Q: The site centres on a glycine in a target loop, flanked by a methionine and a phenylalanine. The target is a UBA domain-containing protein from flowering plants (Mesangiospermae), possibly just one domain of it: MVVPEVDKKLLEELEGMGFPTARATRPLHYSGNSSLEAAENWVVEHESDTDIDEMPMVPASTKVEASKPSLTPEEVKAKQKELR

The starting binder is an antibody Fv, numbered sequentially along each chain: VH: DVQLQESGPSLVKPSQTLSLTCSVTGDSITRNGWSWIRKFPGNRLEYMGYVYYNGNTYYNPSLKSRISITRDTSKNQYYLDLNSVTTEDTATYYCANSNLGYWGQGTLVTVSA VL: DIVLTQSPATLSVTPGNSVSLSCRASQSIYNVLHWYQQKSHESPRLLIKAASERMSGIPSRFSGSGSGTDFTLSINSVETEDFGMYFCQQDLTLLITFGGGTKLEIK

Predicted complex (target, then binder):
């Protein structure tokens, strides 16, 4: 298991806004690793999750494809609906 | 160029509130998070808390709600209030951005009767 | 809380020699470990971010290594301006913590 690769510029932006590294990495990974707005919206929607401050971990094989398998905003919404 | 400067009294009596100002130039305080850190005699650093870009705050639990961090966006300043101080609160106080890359010069605050 | 333990507390060195400073975390913090230098009467200066990323303007004689719980700051060929305090710091989660520091002093 390894830490998923996320966009370094976006990570640094979230950290500069006040988010500790785990709380910055997790939203980027699960919101599609594509925009600050998507990551911010993800944090707002998940701020009461018990794992919000956990560093996300993925199998090493998925790290090779981290830029591709990140969830899009549409996939995030579908997953949230599934989790009701 | 982001610059931070602490200001406030250098001497505070026990049981009073320690109040400090951080003036920020070179960036808007609404674009970033901003922190307060203190260094005790003996070189121990303690992270006190921060204010997020949106005004939300996080405080070190060890300060037991004695701490308040607020900001005035029109003045580009943020503030530390520490209530009910004792001599154990004597320290050099720093303001810094949230990732601690930019620090103020620090201000020594002595708590003494 | 994530406790950072720095060793040694004091390190005496003759300029020109190389040194290594240790920081050990009480739990895995991955690479989320940062190194600061603080000289007398100055504020801390960020040297190394994320265990190994040297900040702009920091001399190449400074390097960082490690991940997980064990981290090292190395200074090759110490210069007289390098003497002072060195702190490690982590910001993996909400409570940011610092190590107790290593004092680098002239032998």
């Amino acid at each position: 298991m390894v830490v998923p690769e996320v966009d370094k510029k976006l990570l640094e932006e979230l950290e500069g806004m006040g988010f500790p590294t785990a709380r910055a990495t997790r939203p980027l990974h699960y919101s599609g690793n594509s925009s600050l707005e998507a990551a911010e919206n993800w944090v707002v929607e998940h701020e009461s999750d018990t794992d919000i401050d956990e560093m996300p971990m993925v199998p090493a094989s998925t790290k090779v494809e981290a830029s591709k398998p990140s969830l899009t905003p549409e996939e995030v919404k579908a997953k949230q609906k599934e989790l009701r | 160029d982001v610059q931070l400067q602490e200001s406030g009294p250098s001497l505070v009596k026990p049981s009073q509130t320690l109040s400090l100002t951080c003036s920020v130039t070179g960036d808007s305080i609404t674009r970033n998070g901003w922190s307060w850190i203190r260094k005790f005699p003996g070189n121990r650093l303690e992270y006190m808390g921060y204010v997020y870009y949106n005004g939300n705050t996080y405080y070190n639990p060890s300060l037991k709600s004695r701490i308040s961090i607020t900001r005035d966006t029109s003045k580009n300043q943020y503030y530390l209030d520490l209530n009910s101080v004792t001599t154990e609160d004597t320290a050099t106080y720093y303001c810094a951005n949230s990732n601690l890359g930019y620090w103020g010069q620090g201000t020594l605050v002595t708590v003494s009767a | 809380d994530i406790v950072l333990t720095q060793s040694p507390a004091t390190l005496s060195v003759t300029p020109g020699n190389s040194v290594s400073l240790s920081c050990r975390a009480s739990q895995s913090i991955y690479n989320v470990l940062h190194w600061y230098q603080q000289k007398s009467h100055e504020s801390p200066r960020l040297l190394i971010k994320a265990a190994s990323e040297r900040m702009s303007g920091i001399p190449s004689r400074f390097s960082g290594s490690g991940s997980g719980t064990d981290f090292t700051l190395s200074i090759n060929s110490v210069e007289t301006e390098d003497f002072g305090m060195y702190f490690c710091q982590q910001d993996l989660t909400l409570l940011i913590t610092f190590g107790g520091g290593t004092k680098l002093e002239i032998k």

How do they meet?

A: That glycine is Gly18. The heavy chain hydrogen-bonds to the target backbone from the helical Glu15 to Gly18 and rests against Phe19. The light chain covers target Pro20 to Ala22, reaches Val3, Met55 and Met57, and forms salt bridges with Lys8 and Glu15. All structures and binding outcomes here are computed, not measured. Each trial is compared with the reference, the best design so far.

Q: What happens to binding with heavy-chain p.Ser98Leu, in CDR-H3?

A: It likely goes down. Ser98 hydrogen-bonds to the backbone of target Glu15 and Gly16, whereas leucine makes no lasting contact. Losing the hydroxyl probably leaves those backbone groups short of a partner.

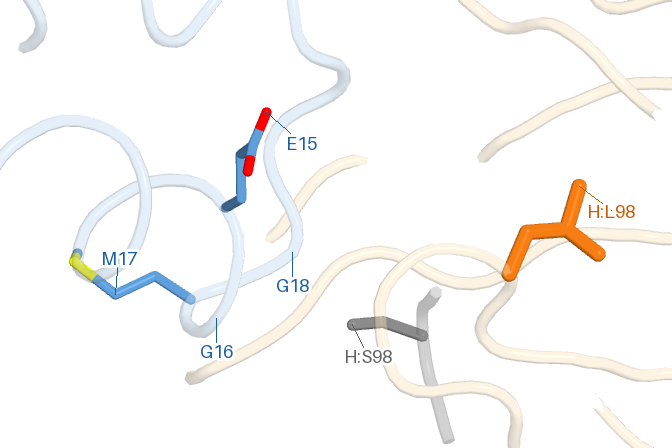
Heavy-chain p.Ser98Leu near target Glu15 to Gly18, with the old side chain gray, the new one orange and target residues blue. Each close-up shows one of several predicted models, with close polar atoms joined by dashes; the discussion ignores those that don't recur across predictions.

Q: Tell me if light-chain p.Tyr30His, in CDR-L1, with p.Asp91Tyr, in CDR-L3, compromises binding.

A: Yes, predicted binding is badly compromised. In the reference, Tyr30 lies against target Val3, Met55 and Met57, and Asp91 makes a backbone hydrogen bond with Thr21. The variant has no reliable placement on the target. Histidine may cover that hydrophobic patch poorly, or the new tyrosine may crowd CDR-L3.

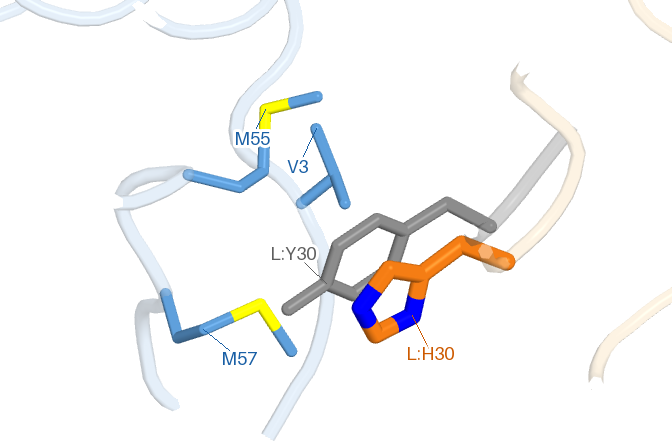
Light-chain p.Tyr30His, laid onto the earlier design's pose, beside target Val3, Met55 and Met57.

Q: What's the effect on binding of heavy-chain p.Asn32Leu, in CDR-H1, with light-chain p.Asp91Pro?

A: Positive, and strongly so in the prediction. Leu32, like asparagine, only grazes target Gly16 and Met17, and Pro91 keeps the backbone bond to Thr21. Elsewhere, heavy-chain Tyr52 loses touch with Gly18, and light-chain Glu53 no longer sits near the like-charged target Glu12. Less repulsion or a stiffer CDR-L3 could help, but neither mutation can be credited alone. Both enter the reference.

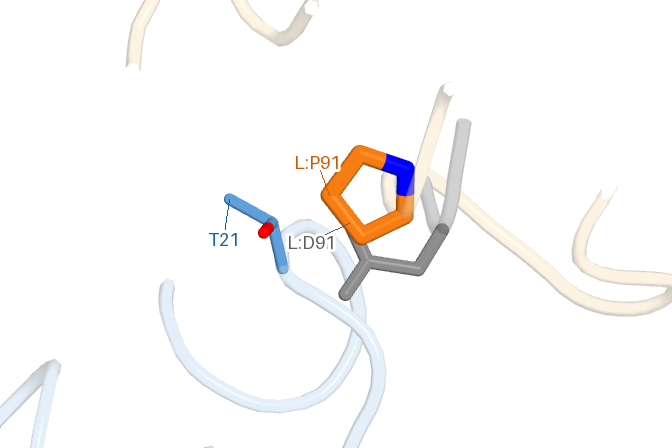
Light-chain p.Asp91Pro beside target Thr21.

Q: Does combining heavy-chain p.Tyr50Met, in CDR-H2, with light-chain p.Tyr30Leu, p.Leu92Ser and p.Leu94Val enhance affinity over the reference?

A: No, predicted affinity is greatly diminished. In the reference, heavy-chain Tyr50 bonds to and leans on target Gly18, while light-chain Tyr30 covers its hydrophobic patch. In CDR-L3, Leu92 makes backbone bonds with Thr21 and Ala22, and Leu94 touches Pro20. All these side chains shrink, perhaps removing too much packing, but the variant's position is too uncertain to tell.

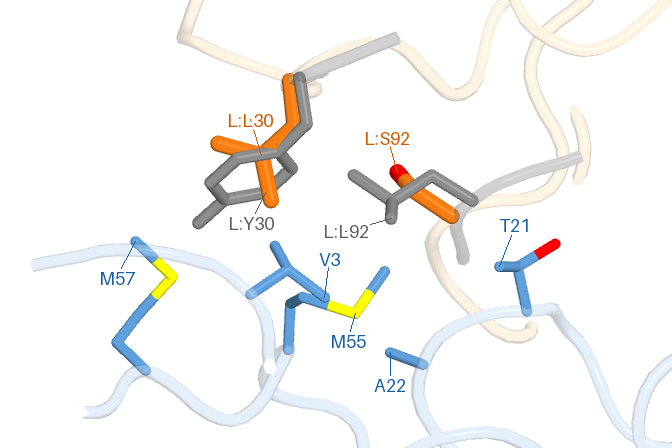
Light-chain p.Tyr30Leu and p.Leu92Ser with target Val3, Thr21, Ala22, Met55 and Met57.

Q: Does light-chain p.Tyr30Asp with p.Pro91Arg represent an improvement in binding?

A: No, a large predicted regression. No convincing binding arrangement emerges. Aspartate would bring a charge to the greasy patch of target Val3, Met55 and Met57, while arginine replaces the compact proline bonded to Thr21 with a long, charged side chain. Either could be responsible.

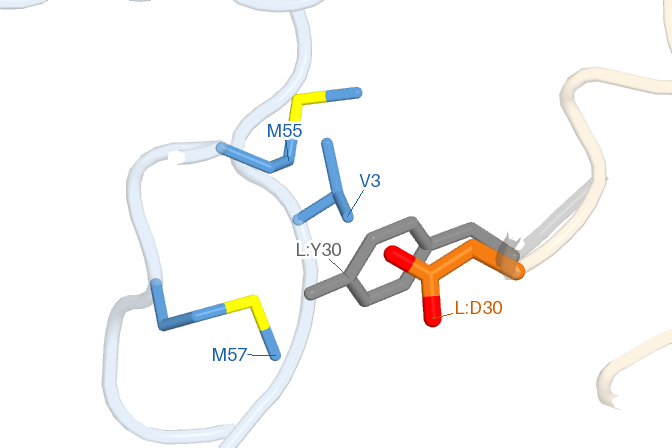
Light-chain p.Tyr30Asp, overlaid on the earlier design's pose, near target Val3, Met55 and Met57.

Q: Characterise the effect of heavy-chain p.Leu32Glu with light-chain p.Leu92Tyr.

A: Unfavourable: modelled binding suffers heavily. Leu32 skims target Gly16 and Met17, and Leu92 fits against Ala22, but the variant's contacts cannot be trusted. Glutamate adds negative charge near an already acidic helix, and tyrosine may be too bulky beside Ala22; the two effects cannot be separated.

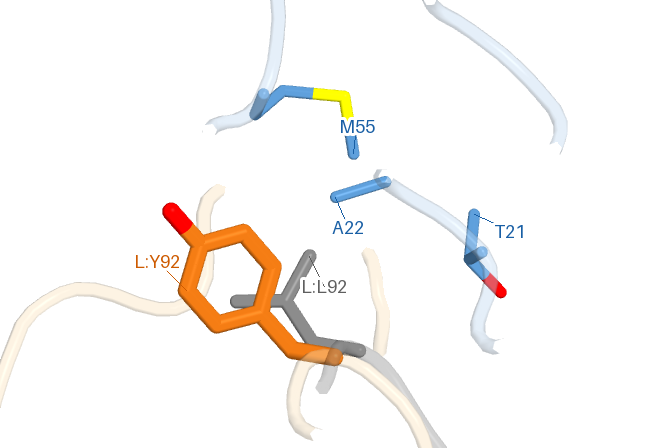
Light-chain p.Leu92Tyr near target Thr21, Ala22 and Met55.

Q: What happens to binding with heavy-chain p.Leu32Ile alone?

A: It likely drops. Isoleucine presses on target Gly16, which leucine only brushes, and heavy-chain Tyr52 regains Gly18, so the contacts don't explain the loss. Branching next to the backbone may suit the shape of CDR-H1 less well.

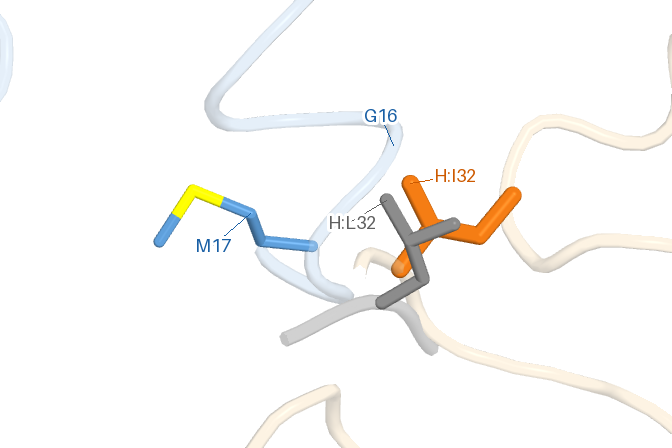
Heavy-chain p.Leu32Ile beside target Gly16 and Met17.

Q: Tell me if heavy-chain p.Tyr53Trp, in CDR-H2, compromises binding.

A: Yes, it is expected to weaken it. Tryptophan keeps tyrosine's backbone bond with target Met17 and its packing against Met17 and Phe19, while heavy-chain Tyr52 picks up Gly18. The larger ring reaches no new partner, and the contacts offer no clear reason for the decline.

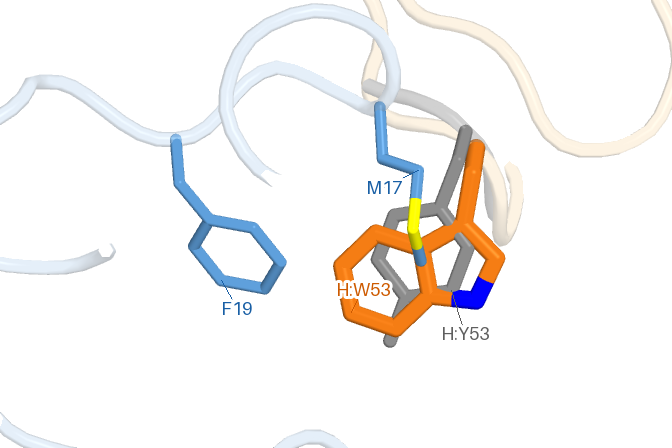
Heavy-chain p.Tyr53Trp against target Met17 and Phe19.

Q: What's the effect on binding of heavy-chain p.Ser98Arg with light-chain p.Thr93Ser, in CDR-L3?

A: Negative, by a wide predicted margin. Ser98 in this reference bonds to the backbone of target Glu15, Gly16 and Gly18. Arginine holds only Gly18, also lying against it, and the binder shifts on the target. Light-chain Ser93 keeps threonine's faint touch on Pro20 but loses that on Asp53. Together with the leucine result, this suggests heavy-chain position 98 suits a small polar residue, though arginine is not tested alone.

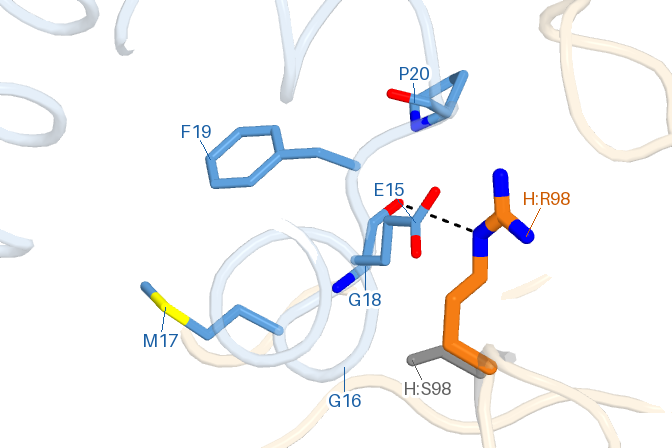
Heavy-chain p.Ser98Arg beside the target stretch from Glu15 to Pro20.

Q: Does heavy-chain p.Tyr50His with p.Tyr52His, both in CDR-H2, enhance affinity over the reference?

A: No, computed affinity is comparable. His50 gives up tyrosine's hydrogen bond to target Gly18 and hardly reaches it, while His52 keeps Phe19 and adds Gly18. Heavy-chain Asn99 gains contact with Glu15, and light-chain Leu92 loses its packing against Ala22. Gains and losses may cancel, and the reference keeps both tyrosines.

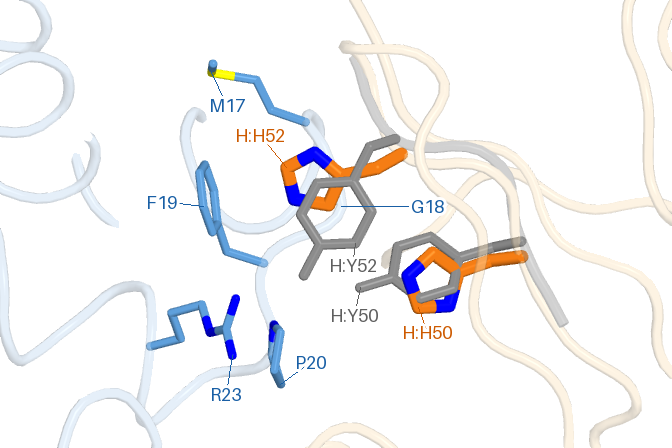
Heavy-chain p.Tyr50His and p.Tyr52His near target Met17, Gly18, Phe19, Pro20 and Arg23.

Q: Does heavy-chain p.Tyr50Gly represent an improvement in binding?

A: Yes, a predicted improvement. Glycine forfeits both the hydrogen bond and the packing with target Gly18, and heavy-chain Tyr52 loses Phe19. Those losses cannot explain a gain, though removing the ring may relieve crowding near the target loop. Gly50 is carried forward.

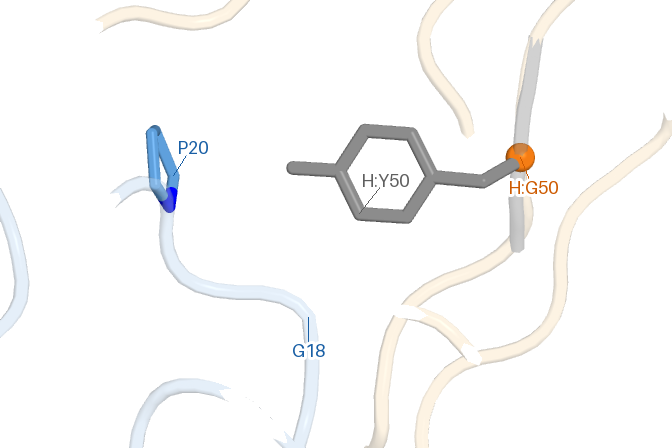
Heavy-chain p.Tyr50Gly near target Gly18 and Pro20.

Q: Characterise the effect of heavy-chain p.Trp34Met, p.Asn99Leu and p.Leu100Val together with light-chain p.Leu95Pro.

A: Favourable: modelled binding improves. In CDR-H3, Asn99 touches only target Glu15, whereas Leu99 spans Glu15, Gly18 and Pro20. Val100 meets Glu15 and Gly16, where leucine had no stable contact. Heavy-chain position 34, in CDR-H1, and light-chain position 95, in CDR-L3, have no consistent target partner before or after.

The heavy chain's hydrogen bonds also rearrange: Ser98 loses its bonds to the target backbone, Asn97 gains one to Glu15, and Gly33 gains one to Met17. Tyr52 returns to Phe19. Closer nonpolar packing by CDR-H3 plausibly helps, but the credit belongs to the whole set, which joins the reference.

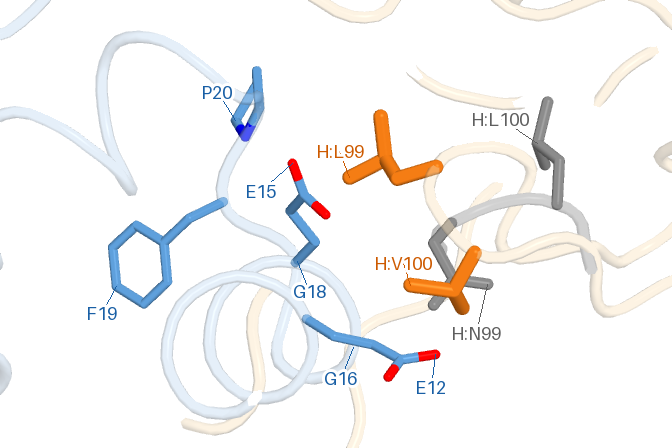
Heavy-chain p.Asn99Leu and p.Leu100Val with target Glu12, Glu15, Gly16, Gly18, Phe19 and Pro20.

Q: What happens to binding with heavy-chain p.Leu99Phe?

A: It likely stays about the same. Phenylalanine keeps leucine's contacts with target Glu15, Gly18 and Pro20 and adds Phe19. The position seems to have room for a ring without profiting from it, so Leu99 stays.

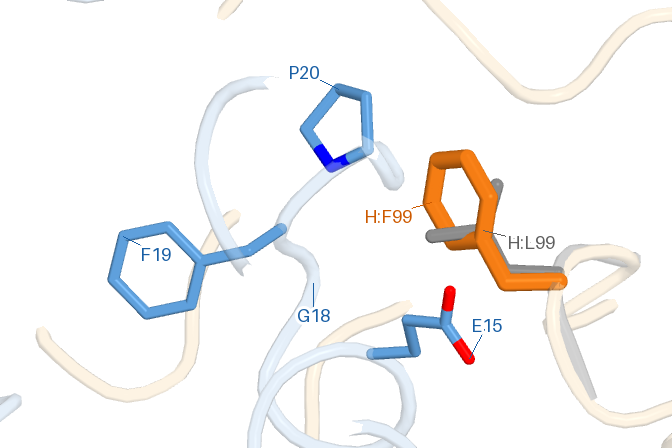
Heavy-chain p.Leu99Phe against target Glu15, Gly18, Phe19 and Pro20.

Q: Tell me if heavy-chain p.Gly33Leu, in CDR-H1, with light-chain p.Leu92Ile compromises binding.

A: Yes, severely, according to the prediction. Gly33 makes backbone bonds with target Gly16 and Met17; leucine keeps the Gly16 bond but puts its side chain against Met17 and Gly18. Heavy-chain Tyr53 loses its Met17 bond, Tyr52 loses Phe19 and Leu99 loses Gly18, although Leu32 gains Gly16. Light-chain Ile92 preserves leucine's contacts with Ala22. Suspicion therefore falls on Leu33 wedging the backbones apart, though the pairing leaves that unproven.

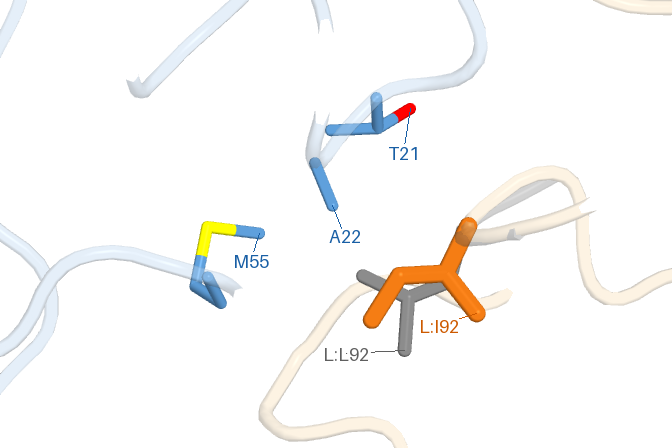
Light-chain p.Leu92Ile near target Thr21, Ala22 and Met55.

Q: What's the effect on binding of heavy-chain p.Leu32Phe and p.Val100Gly with light-chain p.Lys49Arg, in the framework, and p.Glu53Phe, in CDR-L2?

A: Negative, with a steep predicted fall. On the light chain, Arg49 preserves the salt bridge to target Glu15, but Phe53 trades the one to Lys8 for simple packing. On the heavy chain, Phe32 remains marginal to Gly16 and Met17, and Gly100 abandons Glu15 and Gly16. Leu99 gains Gly16, but Asn97's bonds to Glu15 and Gly16 disappear, as does Gly33's to Met17. The grip on the helix appears to loosen, with no single mutation identifiable as the cause.

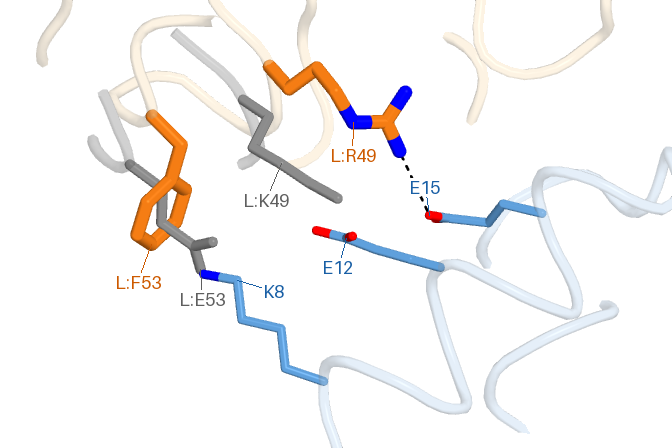
Light-chain p.Lys49Arg and p.Glu53Phe with target Lys8, Glu12 and Glu15.

Q: Does heavy-chain p.Arg31Ser, in CDR-H1, enhance affinity over the reference?

A: No, expected affinity is diminished. Both residues only skirt target Gly16 and Met17, yet with serine, heavy-chain Gly33 loses its backbone bond to Met17. Arginine may help position the loop, or its charge may complement the acidic target.

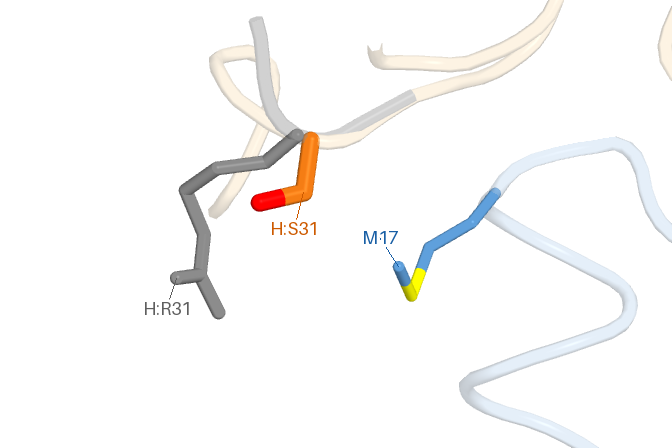
Heavy-chain p.Arg31Ser near target Met17.

Q: Which design comes out best overall?

A: The one carrying heavy-chain p.Asn32Leu, p.Trp34Met, p.Tyr50Gly, p.Asn99Leu and p.Leu100Val with light-chain p.Asp91Pro and p.Leu95Pro. It is predicted to bind far better than the start, with a confidently modelled interface.

Its sequence is: VH: DVQLQESGPSLVKPSQTLSLTCSVTGDSITRLGMSWIRKFPGNRLEYMGGVYYNGNTYYNPSLKSRISITRDTSKNQYYLDLNSVTTEDTATYYCANSLVGYWGQGTLVTVSA VL: DIVLTQSPATLSVTPGNSVSLSCRASQSIYNVLHWYQQKSHESPRLLIKAASERMSGIPSRFSGSGSGTDFTLSINSVETEDFGMYFCQQPLTLPITFGGGTKLEIK

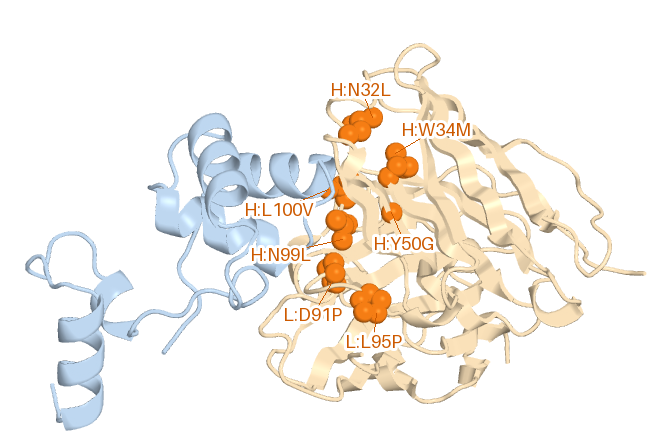
The whole final complex, with the target pale blue, the binder pale orange and the side chains that differ from the start as orange spheres.

Q: What does this target want from a binder?

A: The predictions favour a close fit to the target backbone from Glu15 to Gly18. On the heavy chain, Gly33, Tyr53 and Asn97 supply the hydrogen bonds, Tyr52 and Tyr53 cover Phe19, and nonpolar residues at 99 and 100 lie along Glu15 to Pro20, with leucine and phenylalanine comparable at 99. Single mutations favour glycine over tyrosine at 50, arginine over serine at 31, leucine over isoleucine at 32, tyrosine over tryptophan at 53 and, in the starting design, serine over leucine at 98.

On the light chain, the favoured design has Tyr30 on the patch of target Val3, Met55 and Met57, and Val32, Pro91, Leu92 and Leu94 along Pro20 to Ala22. Lys49 and Glu53 provide opposite charges for target Glu15 and Lys8.

The predictions argue against bulk at heavy-chain 33 and 98, and against replacing light-chain Tyr30 or Glu53, although that evidence comes mostly from combined mutations. Added contact alone is a poor guide to predicted binding here.